# Reading a minibinder's interface with NosL

The surface this minibinder covers on NosL, a copper-binding lipoprotein from Achromobacter cycloclastes, is made mostly of loops. They mix aromatic and sulfur-containing side chains with acidic groups and exposed backbone, and the 86-residue binder lays its first and fourth helices against them.

Target sequence: CKEDVAQSIVPQDMTPETLGHYCQMNLLEHPGPKAQIFLEGSPAPLFFSQVRDAIAYARGPEQIAPILVIYVNDMGAAGATWDQPGDGNWIAADKAFYVVGSARRGGMGAPEAVPFSSRDEAAAFVLAEGGQVLALADITDAMVLTPVETGSEPRADDEDYLGRLRALPHPAGG

Starting binder: SEERREIYARLRILMRQHVLRKKRGDRRDAERIFEEILREIRYFLSPKEREVFERFLRRNPNLNFKSPYSMFRIYIEFLLVLRRNQ

All structures and binding effects described here are computed predictions, not measurements. Each variant is compared with the working design, the best one so far, and its substitutions carry forward only if it takes that place.

## 1. Variant R16L, Y75W, L80W

Honestly, the R16L, Y75W, L80W mutant looks like a large step backward in predicted binding. In the starting binder, Arg16 hydrogen-bonds to the target's Asn26 and Gln24 backbone, Tyr75 rests on target Tyr22, and Leu80 meets target Leu145 and Pro147. The variant cannot be placed reliably, so lost hydrogen bonds and crowding by the tryptophans are only possible explanations.

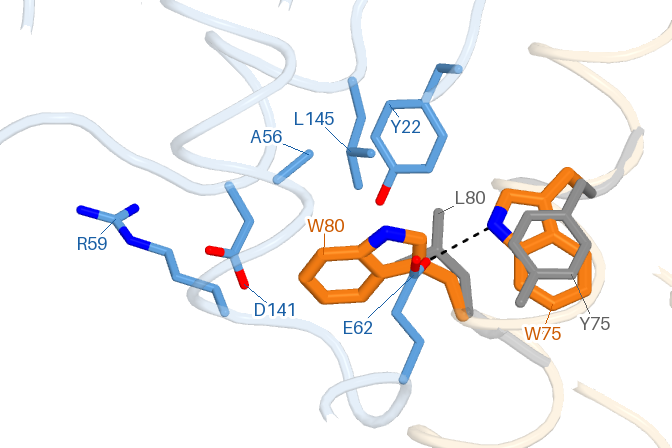
L80W and Y75W near target Tyr22, Glu62 and Leu145, with old side chains in gray, new ones in orange and target residues in blue. In every panel, a dashed line is a polar contact in that particular model; a bond that most other predictions lack is treated as absent in the text.

## 2. Variant R73N

R73N strengthens predicted binding to the target. On binder helix 4, both arginine and asparagine touch target Val148 and hydrogen-bond to its backbone. The shorter side chain may let the helices settle differently: binder Val19 now reaches target Met25, and binder Arg83 bonds to the backbone of target Ala56. This becomes the working design.

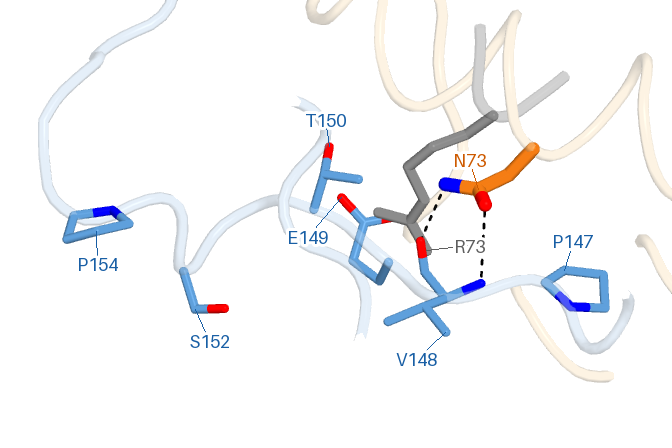
R73N beside target Pro147, Val148 and Glu149.

## 3. Variant R12Q

R12Q — predicted call: far worse. On binder helix 1, Arg12 lies against target His21 and forms a salt bridge with target Glu62. Glutamine can hydrogen-bond to that histidine but has no charge to pair with the glutamate, which suggests that the positive charge matters.

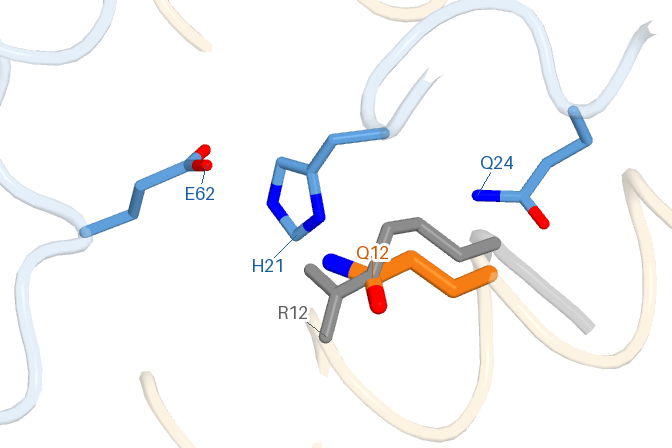
R12Q with target His21, Gln24 and Glu62.

## 4. Variant R10I

The R10I mutant looks like a major setback in the predictions. Arg10, on binder helix 1, has no lasting contact with NosL, and the variant has no trustworthy placement. The contacts do not explain this loss.

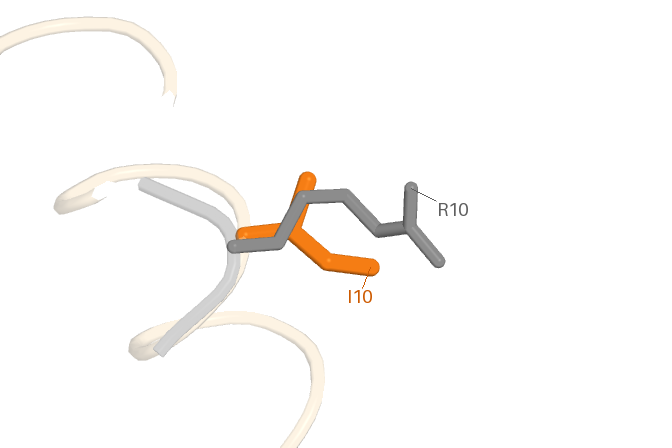
R10I, with no target residue near enough to draw.

## 5. Variant D29L

D29L weakens modelled binding. Neither side chain at this helix 2 position holds onto NosL. The binder shifts and its Tyr69 leaves target Met25 and Glu153, so the cost may be indirect.

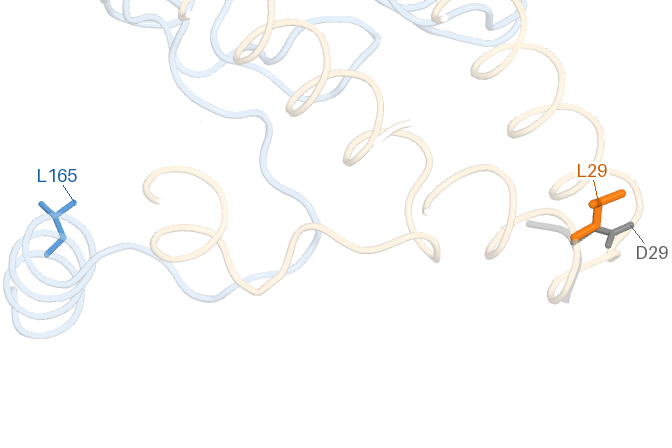
D29L with target Leu165.

## 6. Variant Y8L, Y43S, Y69F

Y8L, Y43S and Y69F — predicted call: no real difference. Binder Tyr8 lies against target Pro61 and Glu62, whereas leucine only grazes the latter. Binder position 43 makes no steady contact either way. Binder Phe69 keeps target Met108 but, lacking a hydroxyl, loses the hydrogen bond to target His30. That bond seems dispensable, although simultaneous changes can mask one another.

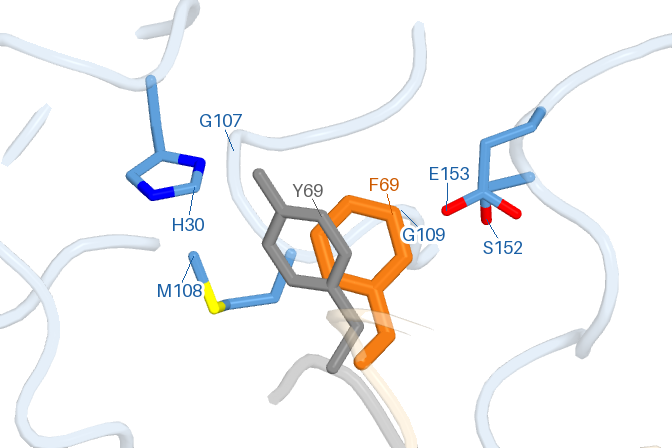
Y69F among target His30, Met108 and Ser152.

## 7. Variant K22Y

Honestly, the K22Y mutant looks like a step backward in computed binding. This helix 1 position has no steady target partner before or after. The binder moves, however, and its Phe72 loses target Tyr22 and Cys23, a plausible source of the penalty.

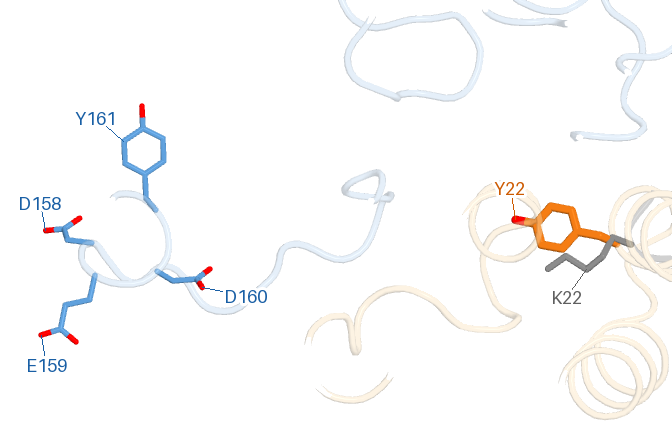
K22Y near target Asp158, Glu159, Asp160 and Tyr161.

## 8. Variant R16Q, E36L, F72W

Together, R16Q, E36L and F72W greatly weaken predicted binding. Binder Phe72 normally fits among target Tyr22, Cys23, Asp53 and Met108, where tryptophan may be too large. Binder Arg16 normally holds target Leu19 and Gln24, while binder Glu36 has no regular partner. No dependable complex emerges, and the loss cannot be assigned to one substitution.

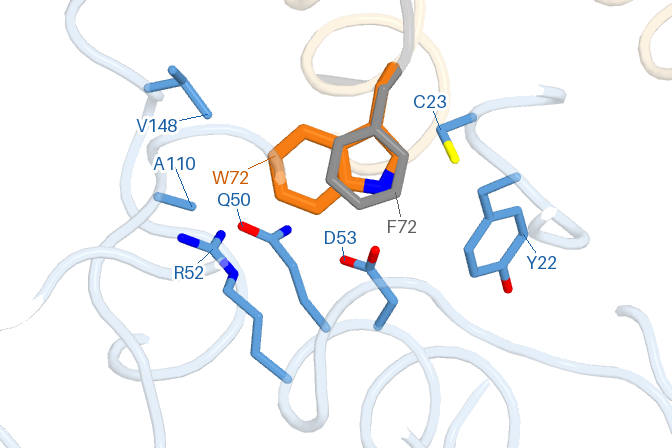
F72W with target Tyr22, Cys23, Gln50 and Asp53.

## 9. Variant Y69L

Y69L — predicted call: about the same. Binder Tyr69, on helix 4, touches target Met25, His30, Met108 and Glu153, and leucine retains only Met108. A nonpolar contact with that methionine may suffice, though new contacts elsewhere, such as binder Pro61 with target Arg164, could be compensating.

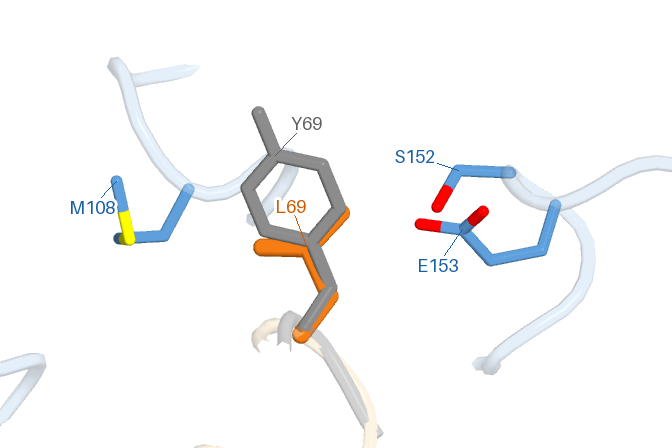
Y69L beside target Met108, Ser152 and Glu153.

## 10. Variant Y69N

The Y69N mutant looks like a long step backward for predicted affinity. Asparagine trades tyrosine's broad packing for contact with target Val148 and hydrogen bonds to the backbone of target Met108 and Ser152. Binder Phe72 also loses target Cys23 and Met108. Since the similarly sized leucine is tolerated, polarity is a likelier problem than size.

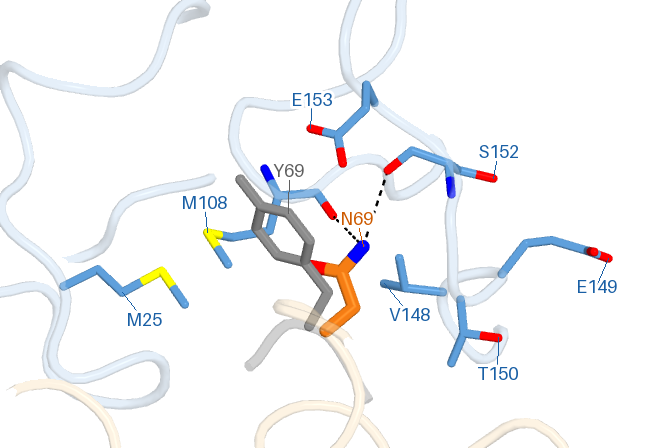
Y69N with target Met25, Met108, Val148 and Ser152.

## 11. Variant Y69E

Y69E leaves predicted binding essentially unchanged. The binder adopts a different pose, in which its Glu69 forms a salt bridge with target Arg52 and touches target Ala110. The tie therefore says little about whether a charge suits the methionine-rich patch that tyrosine occupies.

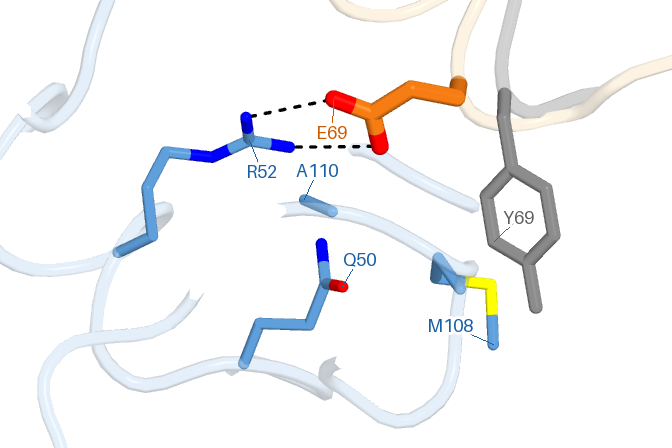
Y69E near target Arg52, Met108 and Ala110.

## 12. Variant N62G, F72Y, R83W

N62G, F72Y and R83W — predicted call: far better. Binder Tyr72 keeps phenylalanine's packing and adds hydrogen bonds to target Gln50 and Asp53, as suits a ring with a polar tip. Binder Trp83 gives up arginine's bond to the target Ala56 backbone but spreads its broad face over target Arg59, Gly60, Pro61 and Leu145. Binder position 62, in a loop, has no steady contact in either form.

Both helix 4 changes are plausible contributors, but neither is tested alone. All three substitutions join R73N in the working design.

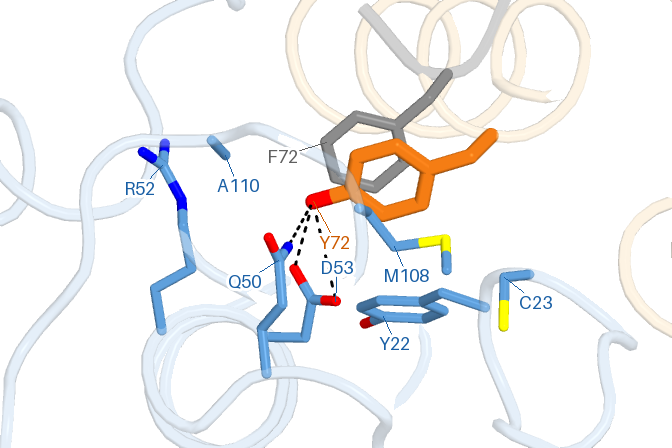
F72Y among target Tyr22, Cys23, Gln50, Asp53 and Met108.

## 13. Variant L80A

Honestly, the L80A mutant looks like a wash in the predictions. Binder Leu80 spans target Leu145, Thr146 and Pro147, while alanine reaches only Leu145. Binder Ile76 now meets that target leucine too, perhaps offsetting the loss.

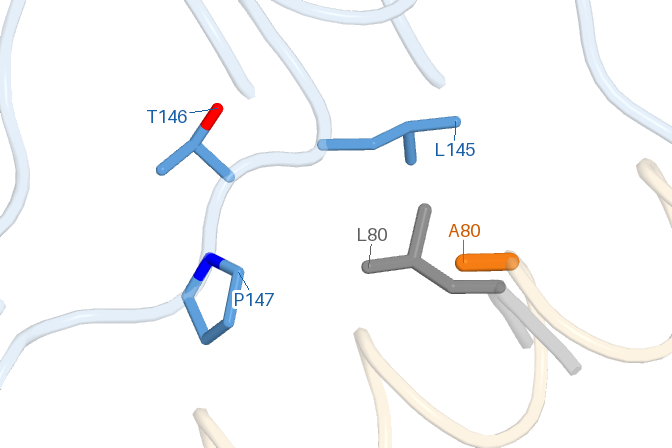
L80A beside target Leu145, Thr146 and Pro147.

## 14. Variant Y69W

Y69W leaves modelled binding about where it is. Tryptophan retains target Met25, His30 and Met108 and adds target Glu153, Arg155 and Ala156. Meanwhile, binder Arg16 loses its bond to the target Gln24 backbone. Extra contact at one position need not improve the whole interface.

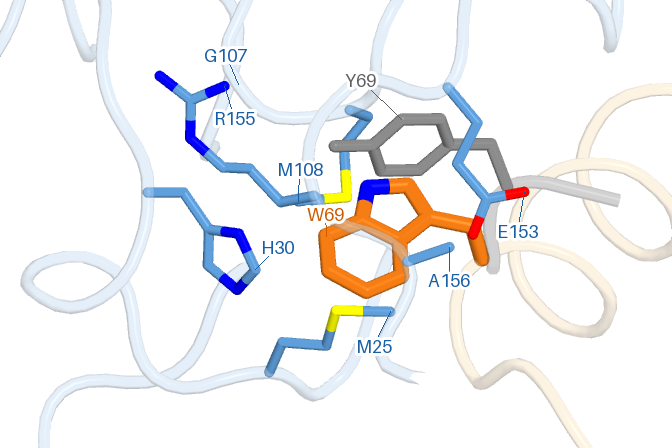
Y69W with target Met25, His30, Met108 and Arg155.

## 15. Variant R27K

R27K — predicted call: slightly better. On binder helix 2, arginine has no steady partner and lysine merely brushes target Asp158. Binder Pro68 also replaces binder Val19 against target Met25. These small changes offer no clear explanation for the gain, but R27K enters the working design.

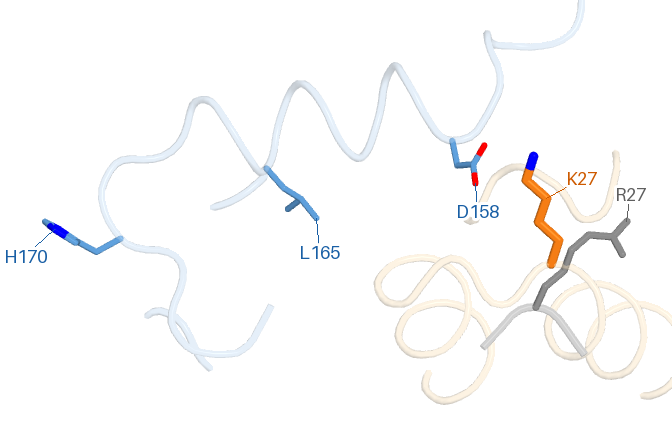
R27K near target Asp158, Leu165 and His170.

## 16. Variant Y69E

On this working design, the Y69E mutant looks like a step backward in predicted binding. Glutamate keeps target Met108 but loses target Met25, His30 and Arg155. Unlike in variant 11, it finds no salt bridge with target Arg52, so it may be paying for an unpaired charge beside a nonpolar side chain.

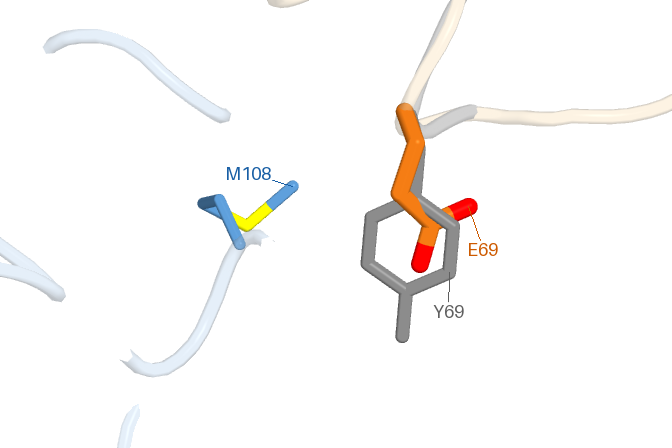
Y69E beside target Met108.

## 17. Variant K27H, Y69W, Y75I

K27H, Y69W and Y75I sharply weaken computed binding. Binder His27 has no lasting contact, and binder Trp69 lies against target Met108, Gly109 and Val148. Target Tyr22 is scarcely reached by binder Ile75 and loses contact with binder Tyr72, while the salt bridge from binder Arg12 to target Glu62 disappears. Y69W alone is neutral in variant 14, so suspicion falls on the other substitutions or on the combination.

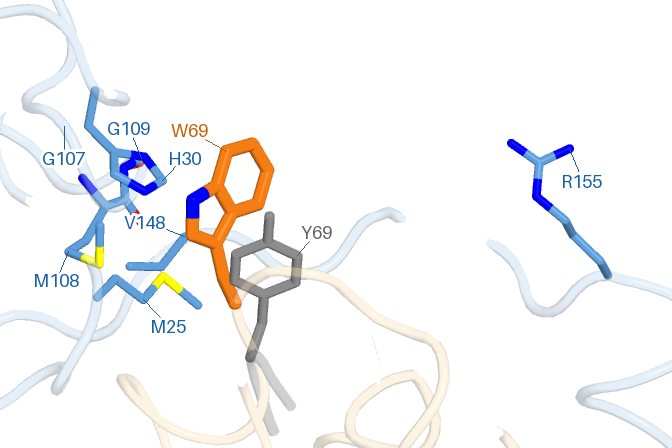
Y69W among target Met108, Gly109 and Val148.

## 18. Variant K66Y

K66Y — predicted call: no appreciable difference. In a binder loop, Lys66 only skims target Asp157 and Asp158, and tyrosine finds no steady partner. Binder Arg12 loses its salt bridge to target Glu62 while binder Glu31 gains one with target Arg164, possibly an even trade.

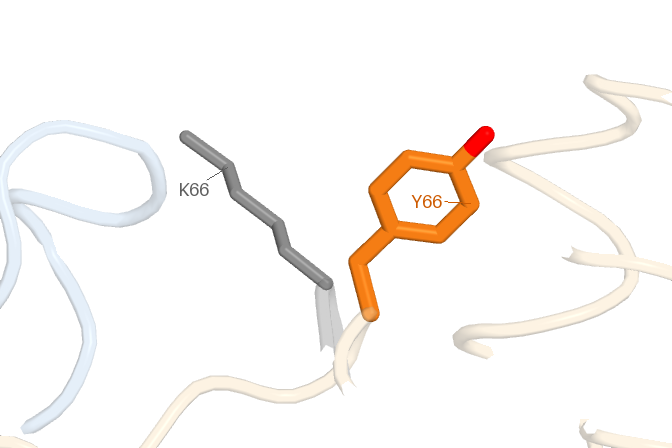
K66Y, with no target residue close enough to show.

## The final design

The best design overall is variant 15, which carries R27K, N62G, F72Y, R73N and R83W. It is predicted to bind far better than the start, and its interface is modelled with confidence.

Final binder: SEERREIYARLRILMRQHVLRKKRGDKRDAERIFEEILREIRYFLSPKEREVFERFLRRNPGLNFKSPYSMYNIYIEFLLVLWRNQ

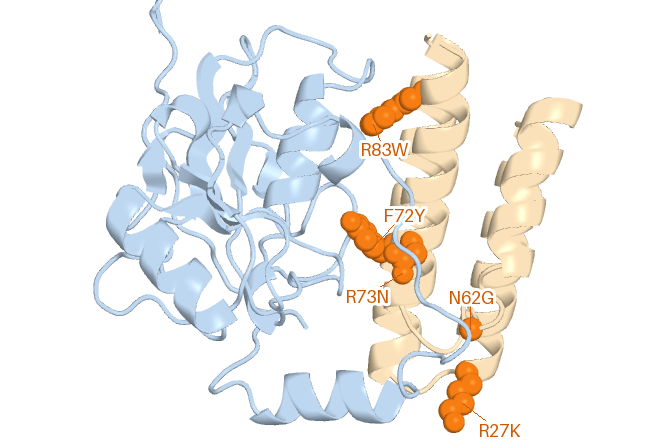
The final complex, with NosL in pale blue, the binder in pale orange and side chains that differ from the start as orange spheres.

## What NosL wants from a binder

On binder helix 1, the predictions favor long, positively charged side chains. Arg12 pairs with target Glu62, and glutamine is a poor replacement. Binder Arg16 hydrogen-bonds to target Gln24 and Asn26, though its importance is inferred only from combined substitutions.

On binder helix 4, they favor asparagine over arginine at 73, along with well-fitted aromatic rings: Tyr72 reaching target Gln50 and Asp53, Tyr75 against target Tyr22, and Trp83 over target Pro61 and Leu145. The evidence for these rings also comes from grouped changes. Binder position 69 accepts nonpolar side chains of several sizes beside target Met108, and position 80 can shrink to alanine.

The predictions argue against asparagine or an unpaired glutamate at binder position 69 and, less certainly, against tryptophan at 72 or replacing Tyr75. They also favor keeping binder Arg10, Lys22 and Asp29: swapping each for a more hydrophobic residue lowers predicted binding, even though none has a steady target contact when it is changed.